# Mutating a minibinder against a DUF1667 protein

A threonine on an exposed strand marks this site on a bacterial DUF1667 domain-containing protein, with a helix and basic side chains nearby. All structures and outcomes here come from computation, and none has been measured.

Target (possibly one domain of the protein): MKILTCIVCPVGCKIKIDEDGNIQGARCDRGVGFVKRELLSSERILTTTVKIEGGIVRVIPVKSSRPVSKNKLRDIVKRISNISVPAPINRGDVVYEDNDVKLVATRSVPEREDV

Starting 67-residue minibinder: MDYEEVVNFLKQFGLDGDDPNSIFIFGDKEYTVEELADKLDKEKLEELKKKLEKDEDFDEAFAEVLS

Backbone model:
């Protein structure tokens, strides 16, 4: 859903937004300010997985340490789809970093044990 | 299903959904907590849990359960 929103909305403006924007009948100040921040926000916390070698699982979940521009998300995921990191990895370790993103592990993955 | 339940489930697998701006990307698909709450029910969530516990790829597991 998209809505024409009069951002200033002094009176009689409608405030609806796309499905993720959530705003609706907000009036005037804080609701409008929130809409403006959401409309201008092009950043997300990226959560994905990275391949891990020799771990008890084959992938390790990671998240970006800071918000990442939406238009870079696909490129970042493409770059990491080809990499693999060796176990063990501890929660909080930096798994991947480049100029666009710093991905940190959100759980520990111990090395696969042999019996 | 309940939004908080979905967030708690994701945390079991290290998927932090506390930030409302979080986006989860597995393979070519992207997901939000809101979308997961709309599409999951208790049965599908348990199925997804079993797949992830069996070390299935996240992209395959999410796509199969939510398709």
């Amino acid at each position: 859903m998209k809505i024409l929103t009069c951002i200033v909305c002094p009176v009689g403006c409608k405030i609806k937004i796309d499905e993720d924007g959530n705003i609706q009948g907000a009036r005037c100040d804080r609701g409008v300010g929130f809409v403006k921040r959401e409309l201008l926000s092009s950043e997300r916390i990226l959560t994905t997985t990275v391949k891990i070698e020799g771990g008890i699982v084959r992938v390790i979940p990671v998240k970006s340490s800071r918000p990442v521009s939406k238009n870079k998300l696909r490129d970042i995921v493409k770059r990491i789809s080809n990499i693999s990191v060796p176990a063990p990895i501890n929660r909080g370790d930096v798994v991947y970093e480049d100029n666009d993103v710093k991905l940190v592990a959100t759980r520990s993955v111990p090395e696969r044990e042999d019996v | 299903m309940d939004y908080e339940e979905v967030v708690n489930f994701l945390k079991q697998f290290g998927l932090d959904g506390d930030d409302p701006n979080s986006i989860f990307i597995f393979g070519d698909k992207e997901y939000t907590v809101e979308e997961l709450a709309d599409k999951l029910d208790k049965e599908k969530l348990e199925e997804l849990k079993k797949k992830l516990e069996k070390d299935e790829d996240f992209d395959e597991a999410f796509a199969e359960v939510l398709s």

The binder's first strand pairs with the target's strand through backbone hydrogen bonds, from binder I23 and I25 to target T47. Each round mutates the current lead, initially the starting design.

## Round 1: I23D

Q: What does I23D do in the binder's first strand?

A: The modelled interface deteriorates. Aspartate keeps isoleucine's backbone bonds and its contacts with target R44 and L73, and adds a salt bridge to R44. That gain may not repay placing a charge beside a leucine.

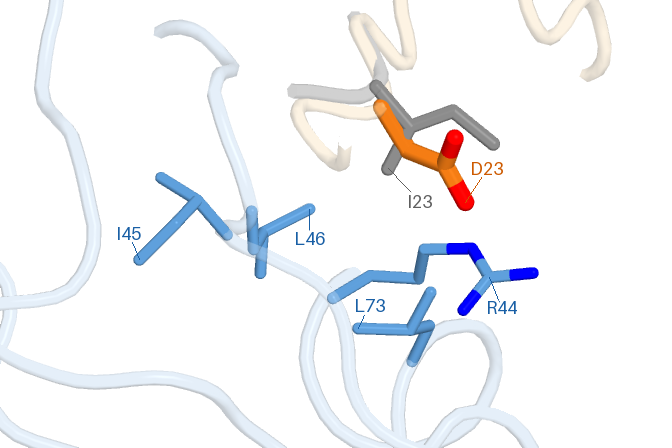
I23D beside target R44, I45, L46 and L73, with the old side chain gray, the new one orange and target residues blue. Each close-up shows one of several predicted models, with close polar atoms joined by dashes; the text goes by what most predictions agree on, which may be fewer bonds.

## Round 2: F24W

Q: How does F24W fare, one position along?

A: It scores far below the current lead. Phenylalanine rests against target T47, whereas the tryptophan variant has no reliable docking arrangement. The larger ring may not fit.

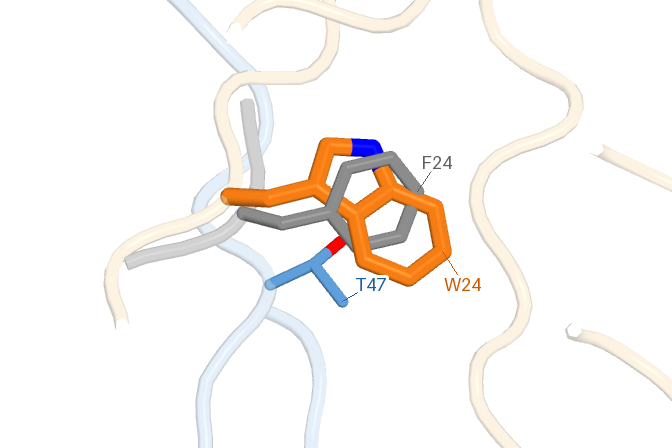
F24W with target T47.

## Round 3: I25V, D41S, D55S

Q: What follows from I25V, D41S and D55S together?

A: The prediction hardly moves, and the current lead stays. The shorter V25 still reaches target L46 and V77 but loses L73. S55 gives up aspartate's salt bridge to target R58, while binder E56 gains a hydrogen bond to that residue's backbone. Position 41 stays off the interface.

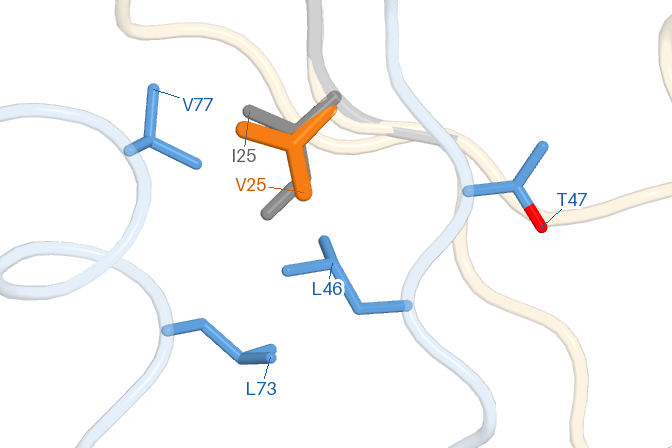
I25V with target L46, T47, L73 and V77.

## Round 4: E4K

Q: What is the effect of E4K in the first helix?

A: The variant scores level with the current lead and is not kept. Neither side chain engages the target, which probably explains why reversing the charge matters little.

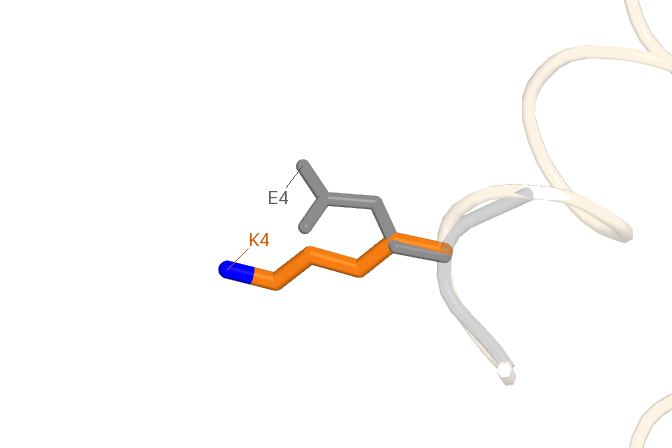
E4K, with the old binder laid onto the new pose and no target residue near enough to draw.

## Round 5: E34S

Q: Where does E34S, in the second helix, leave the design?

A: It is about even in silico, so the current lead stands. Glutamate has no lasting contact, and serine only grazes target L4 and T5.

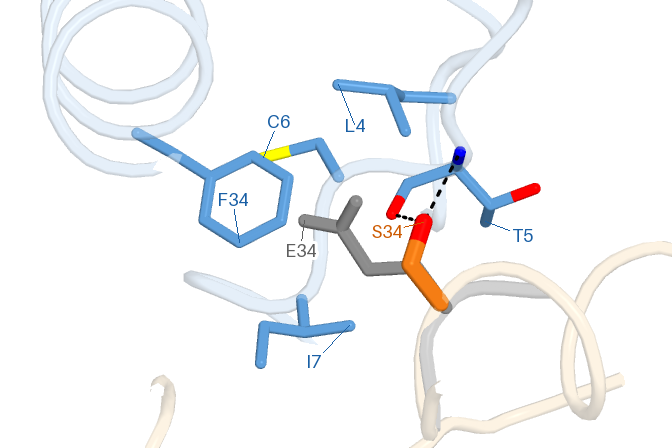
E34S near target L4, T5, C6, I7 and F34, with the old binder laid onto the new pose.

## Round 6: L15F

Q: What does L15F do in the loop before the first strand?

A: The modelled interface improves, and this variant becomes the current lead. Leucine meets only target T47, while phenylalanine also covers T49 and P61. A broad ring plausibly suits the proline and the threonine methyl groups, outweighing the contacts lost between binder D19 and target I45, and binder F26 and target T49.

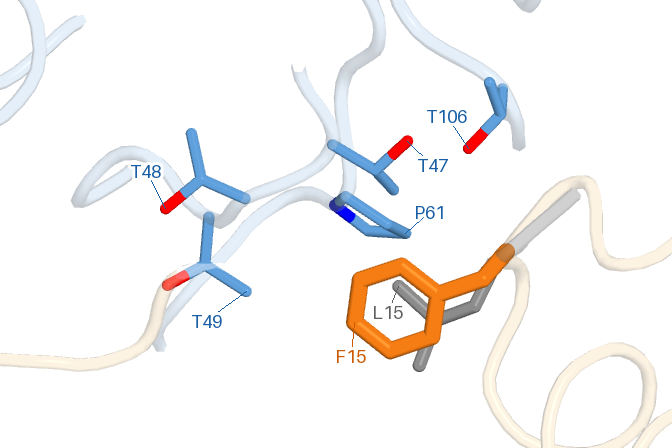
L15F with target T47, T48, T49, P61 and T106.

## Round 7: F13N, D16L, F24E

Q: How do F13N, D16L and F24E fare together?

A: They come out far behind in the prediction, with no dependable pose. Leucine cannot form D16's salt bridge to target K63, and glutamate puts a charge where F24 meets target T47. F13 only brushes target P61 and R107. The blame cannot be divided.

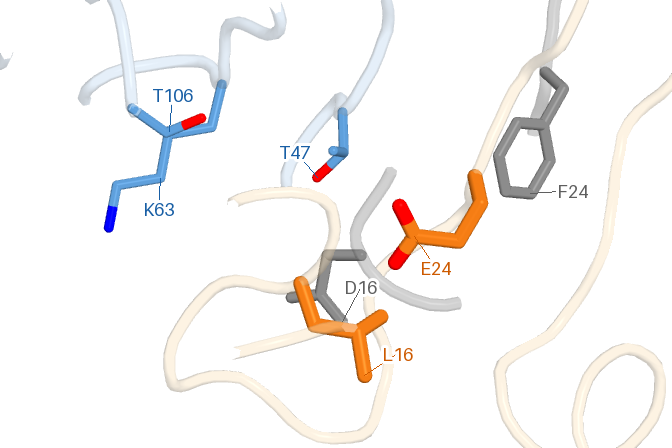
D16L and F24E with target T47, K63 and T106.

## Round 8: F24M, E30M, D38F

Q: What comes of F24M, E30M and D38F?

A: The variant is predicted to bind worse. M24 still lies against target T47, and M30 against target R74, but glutamate's salt bridge to R74 is gone. F38 loses a faint contact with target K14. The missing ring at 24 or charge at 30 could be responsible.

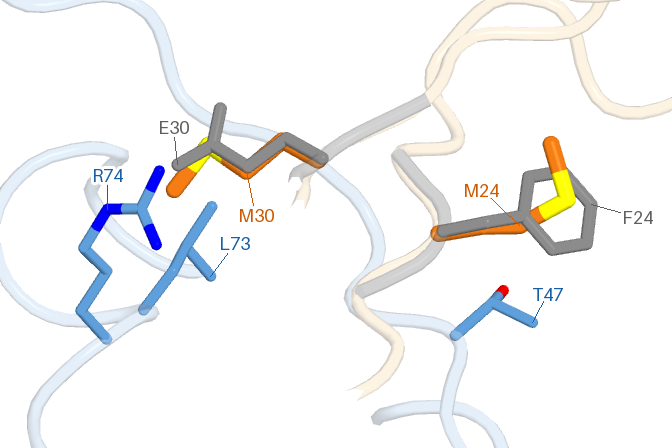
E30M and F24M with target T47, L73 and R74.

## Round 9: D16Y, F24V, D38Q

Q: What happens with D16Y, F24V and D38Q?

A: The design underperforms badly in silico and cannot be placed reliably. Tyrosine removes the charge paired with target K63, and valine offers target T47 less surface than phenylalanine. Both look likelier causes than the peripheral D38Q, though none is isolated.

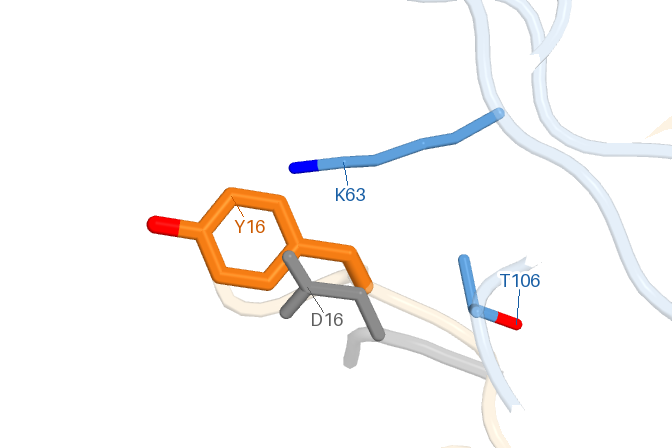
D16Y with target K63 and T106.

## Round 10: N21W, F24H, E30D

Q: How does the binder respond to N21W, F24H and E30D?

A: It scores far below the current lead, and its docking is uncertain. Tryptophan adds bulk where N21's backbone bonds to target I45, histidine brings a polar ring to target T47, and aspartate shortens the reach toward target R74. Any of these might contribute.

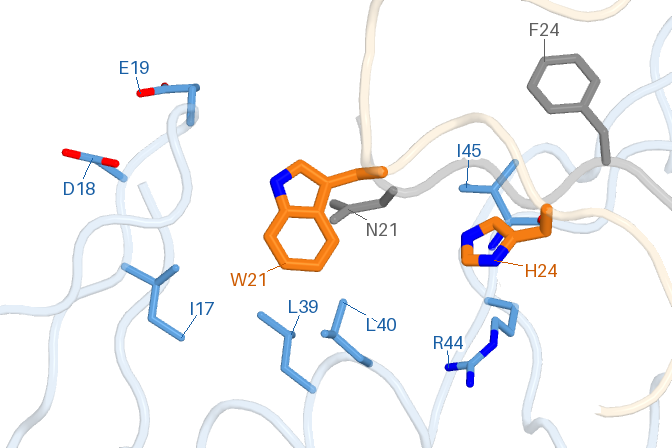
N21W and F24H with target I17, D18, E19, L39, L40, R44 and I45.

## Round 11: G27A

Q: What does G27A do in the loop between the binder's strands?

A: The modelled interface deteriorates sharply. Glycine's light touch on target V77 disappears, and binder D55 stops resting against target R58. Those losses seem small for the effect, so the turn may need a backbone shape that glycine adopts more easily.

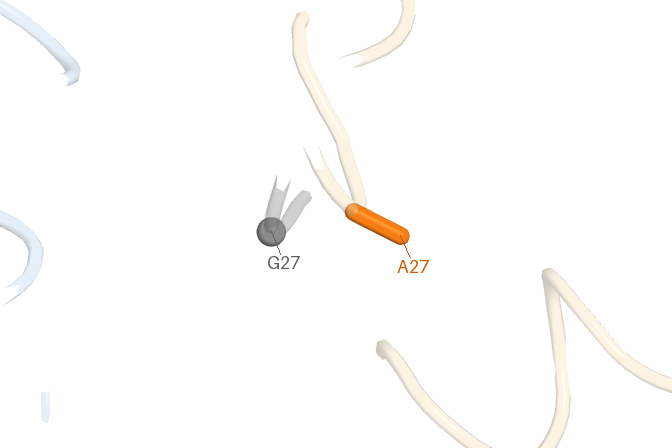
G27A, with the old binder laid onto the new pose and no target residue close enough to show.

## Round 12: F13H, D19A, D28L

Q: What is the result of F13H, D19A and D28L?

A: The trio falls far behind in the prediction. H13 still grazes target P61 and R107, while A19 loses a slight contact with target I45. L28 keeps the backbone bond to target R74 and adds contact with K78, but binder F26 leaves target T48. Removing an acid beside these basic residues may hurt, although no single cause is established.

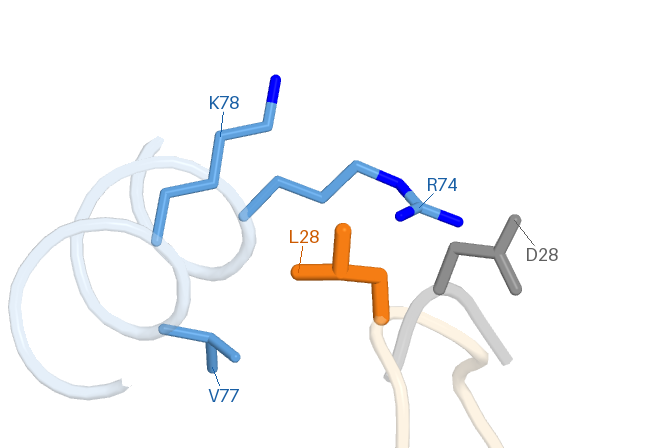
D28L with target R74, V77 and K78.

## Round 13: F15K, F26W, K29Y

Q: How do F15K, F26W and K29Y compare with the current lead?

A: The variant is predicted to bind much worse and has no trustworthy pose. Lysine replaces the ring covering target T47, T49 and P61, and tryptophan enlarges the one against target T48. K29 has no interface contact to lose, so the other two are the likelier causes.

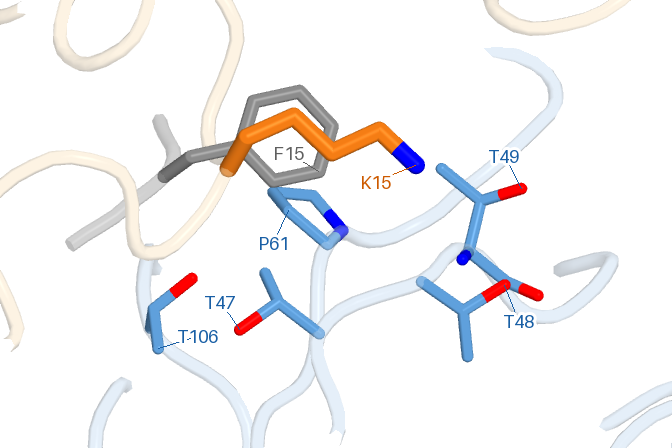
F15K with target T47, T48, T49, P61 and T106, the variant laid onto the earlier design's pose.

## Round 14: F13Y, D55S, E56G

Q: What do F13Y, D55S and E56G do together?

A: They outperform the current lead in silico and are all carried forward. Y13 brushes target P61 and R107, as phenylalanine does. S55 keeps a backbone hydrogen bond to target R58 but loses the packing and salt bridge, while G56 lightly meets target V59 as well as R58. These contacts do not explain the gain, and no one mutation can claim it.

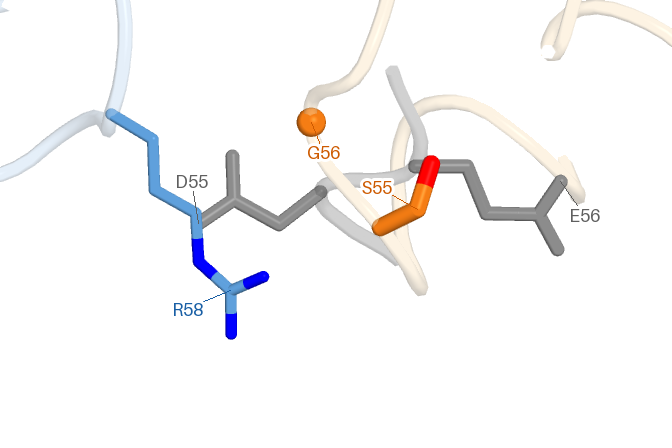
D55S and E56G with target R58.

## Round 15: K11N

Q: What is the effect of K11N in the first helix?

A: It scores far below the current lead. Neither residue engages the target, so the contacts offer no explanation. Asparagine favors helices less than lysine and might unsettle the approach to binder F15.

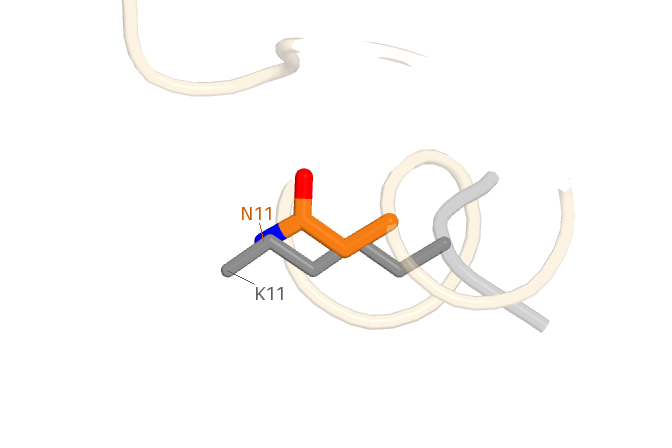
K11N, with no target residue close enough to draw.

## Round 16: E4K, E30F, E60K

Q: Where do E4K, E30F and E60K take the design?

A: It comes out behind in the prediction. F30 touches target L73 and R74, and binder I23 gains contact with L73, but the R74 salt bridge is lost. Both lysines lie off the interface. As with E30M, the lost charge pair is a plausible but unproven cause.

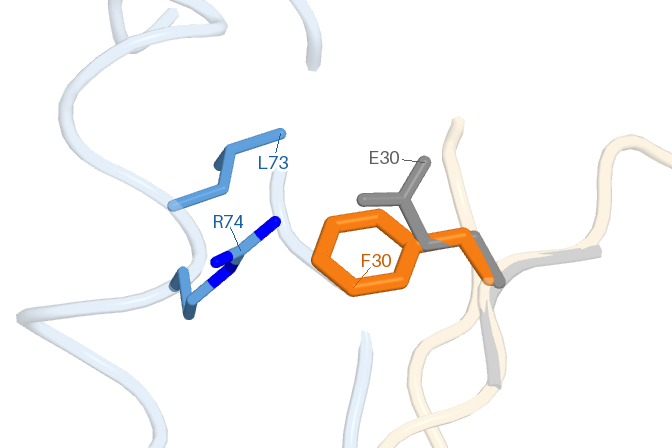
E30F with target L73 and R74.

## Round 17: D41S

Q: What does the loop mutation D41S do alone?

A: The modelled interface is essentially unchanged, and the current lead stays. Neither aspartate nor serine makes a lasting contact with the target.

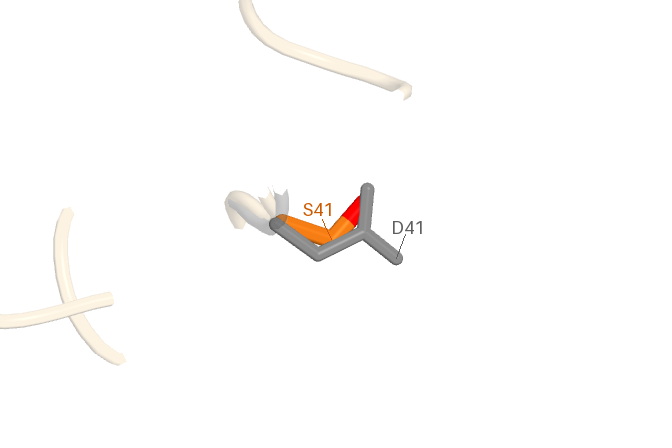
D41S, with the old binder laid onto the new pose and no target residue within drawing range.

## Round 18: F15I, F26M, D59M

Q: How do F15I, F26M and D59M fare?

A: The variant underperforms by a wide margin in silico. I15 only skims target T47, P61 and T106, M26 loses target T48, and binder S55 loses its bond to target R58. New contacts from M59 to target T49 and binder D19 to target I45 apparently cannot compensate for weaker packing where the rings were.

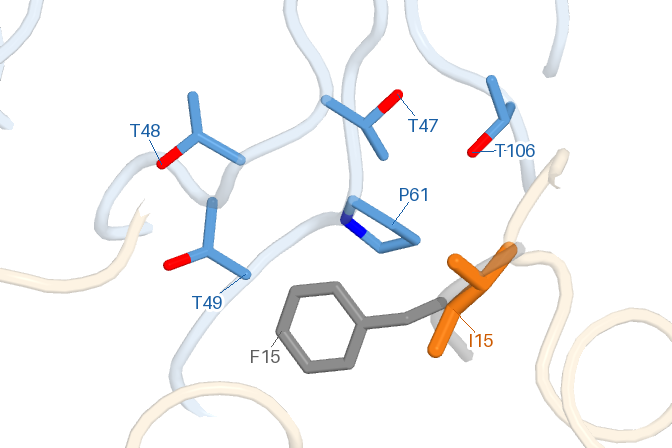
F15I with target T47, T48, T49, P61 and T106.

## What this target wants

The best design is the one from round 14. It carries F13Y, L15F, D55S and E56G, has a confidently modelled interface and is predicted to bind better than the start.

Final sequence: MDYEEVVNFLKQYGFDGDDPNSIFIFGDKEYTVEELADKLDKEKLEELKKKLEKSGDFDEAFAEVLS

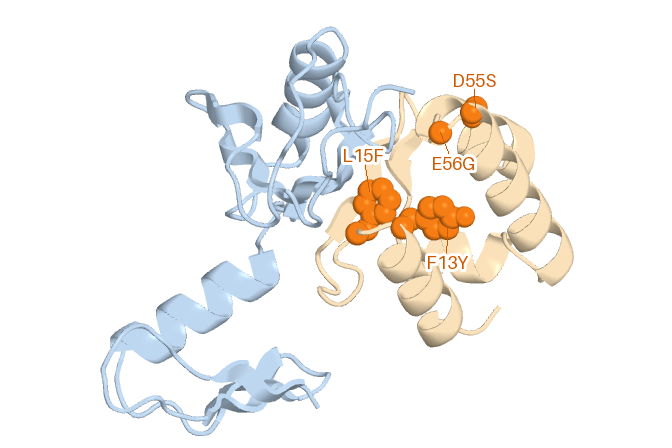
The final complex, with the target pale blue, the binder pale orange and side chains that differ from the start as orange spheres.

The predictions favor a binder strand paired with target I45 and T47 and lined with nonpolar side chains: I23 beside target R44, F24 against T47, I25 against L46, L73 and V77, and F26 against T48. They also favor phenylalanine at binder position 15, spanning target T47, T49 and P61. Binder F58, never varied, covers target T49 and V59.

At the edges, the favored designs keep binder D16 paired with target K63 and binder E30 with target R74, though both were changed only alongside other mutations. The salt bridge to target R58 appears dispensable.

The predictions argue against aspartate at binder position 23, alanine at 27 and asparagine at 11. They also discourage replacing binder F24, since every variant lacking it falls behind, although only tryptophan was tried alone.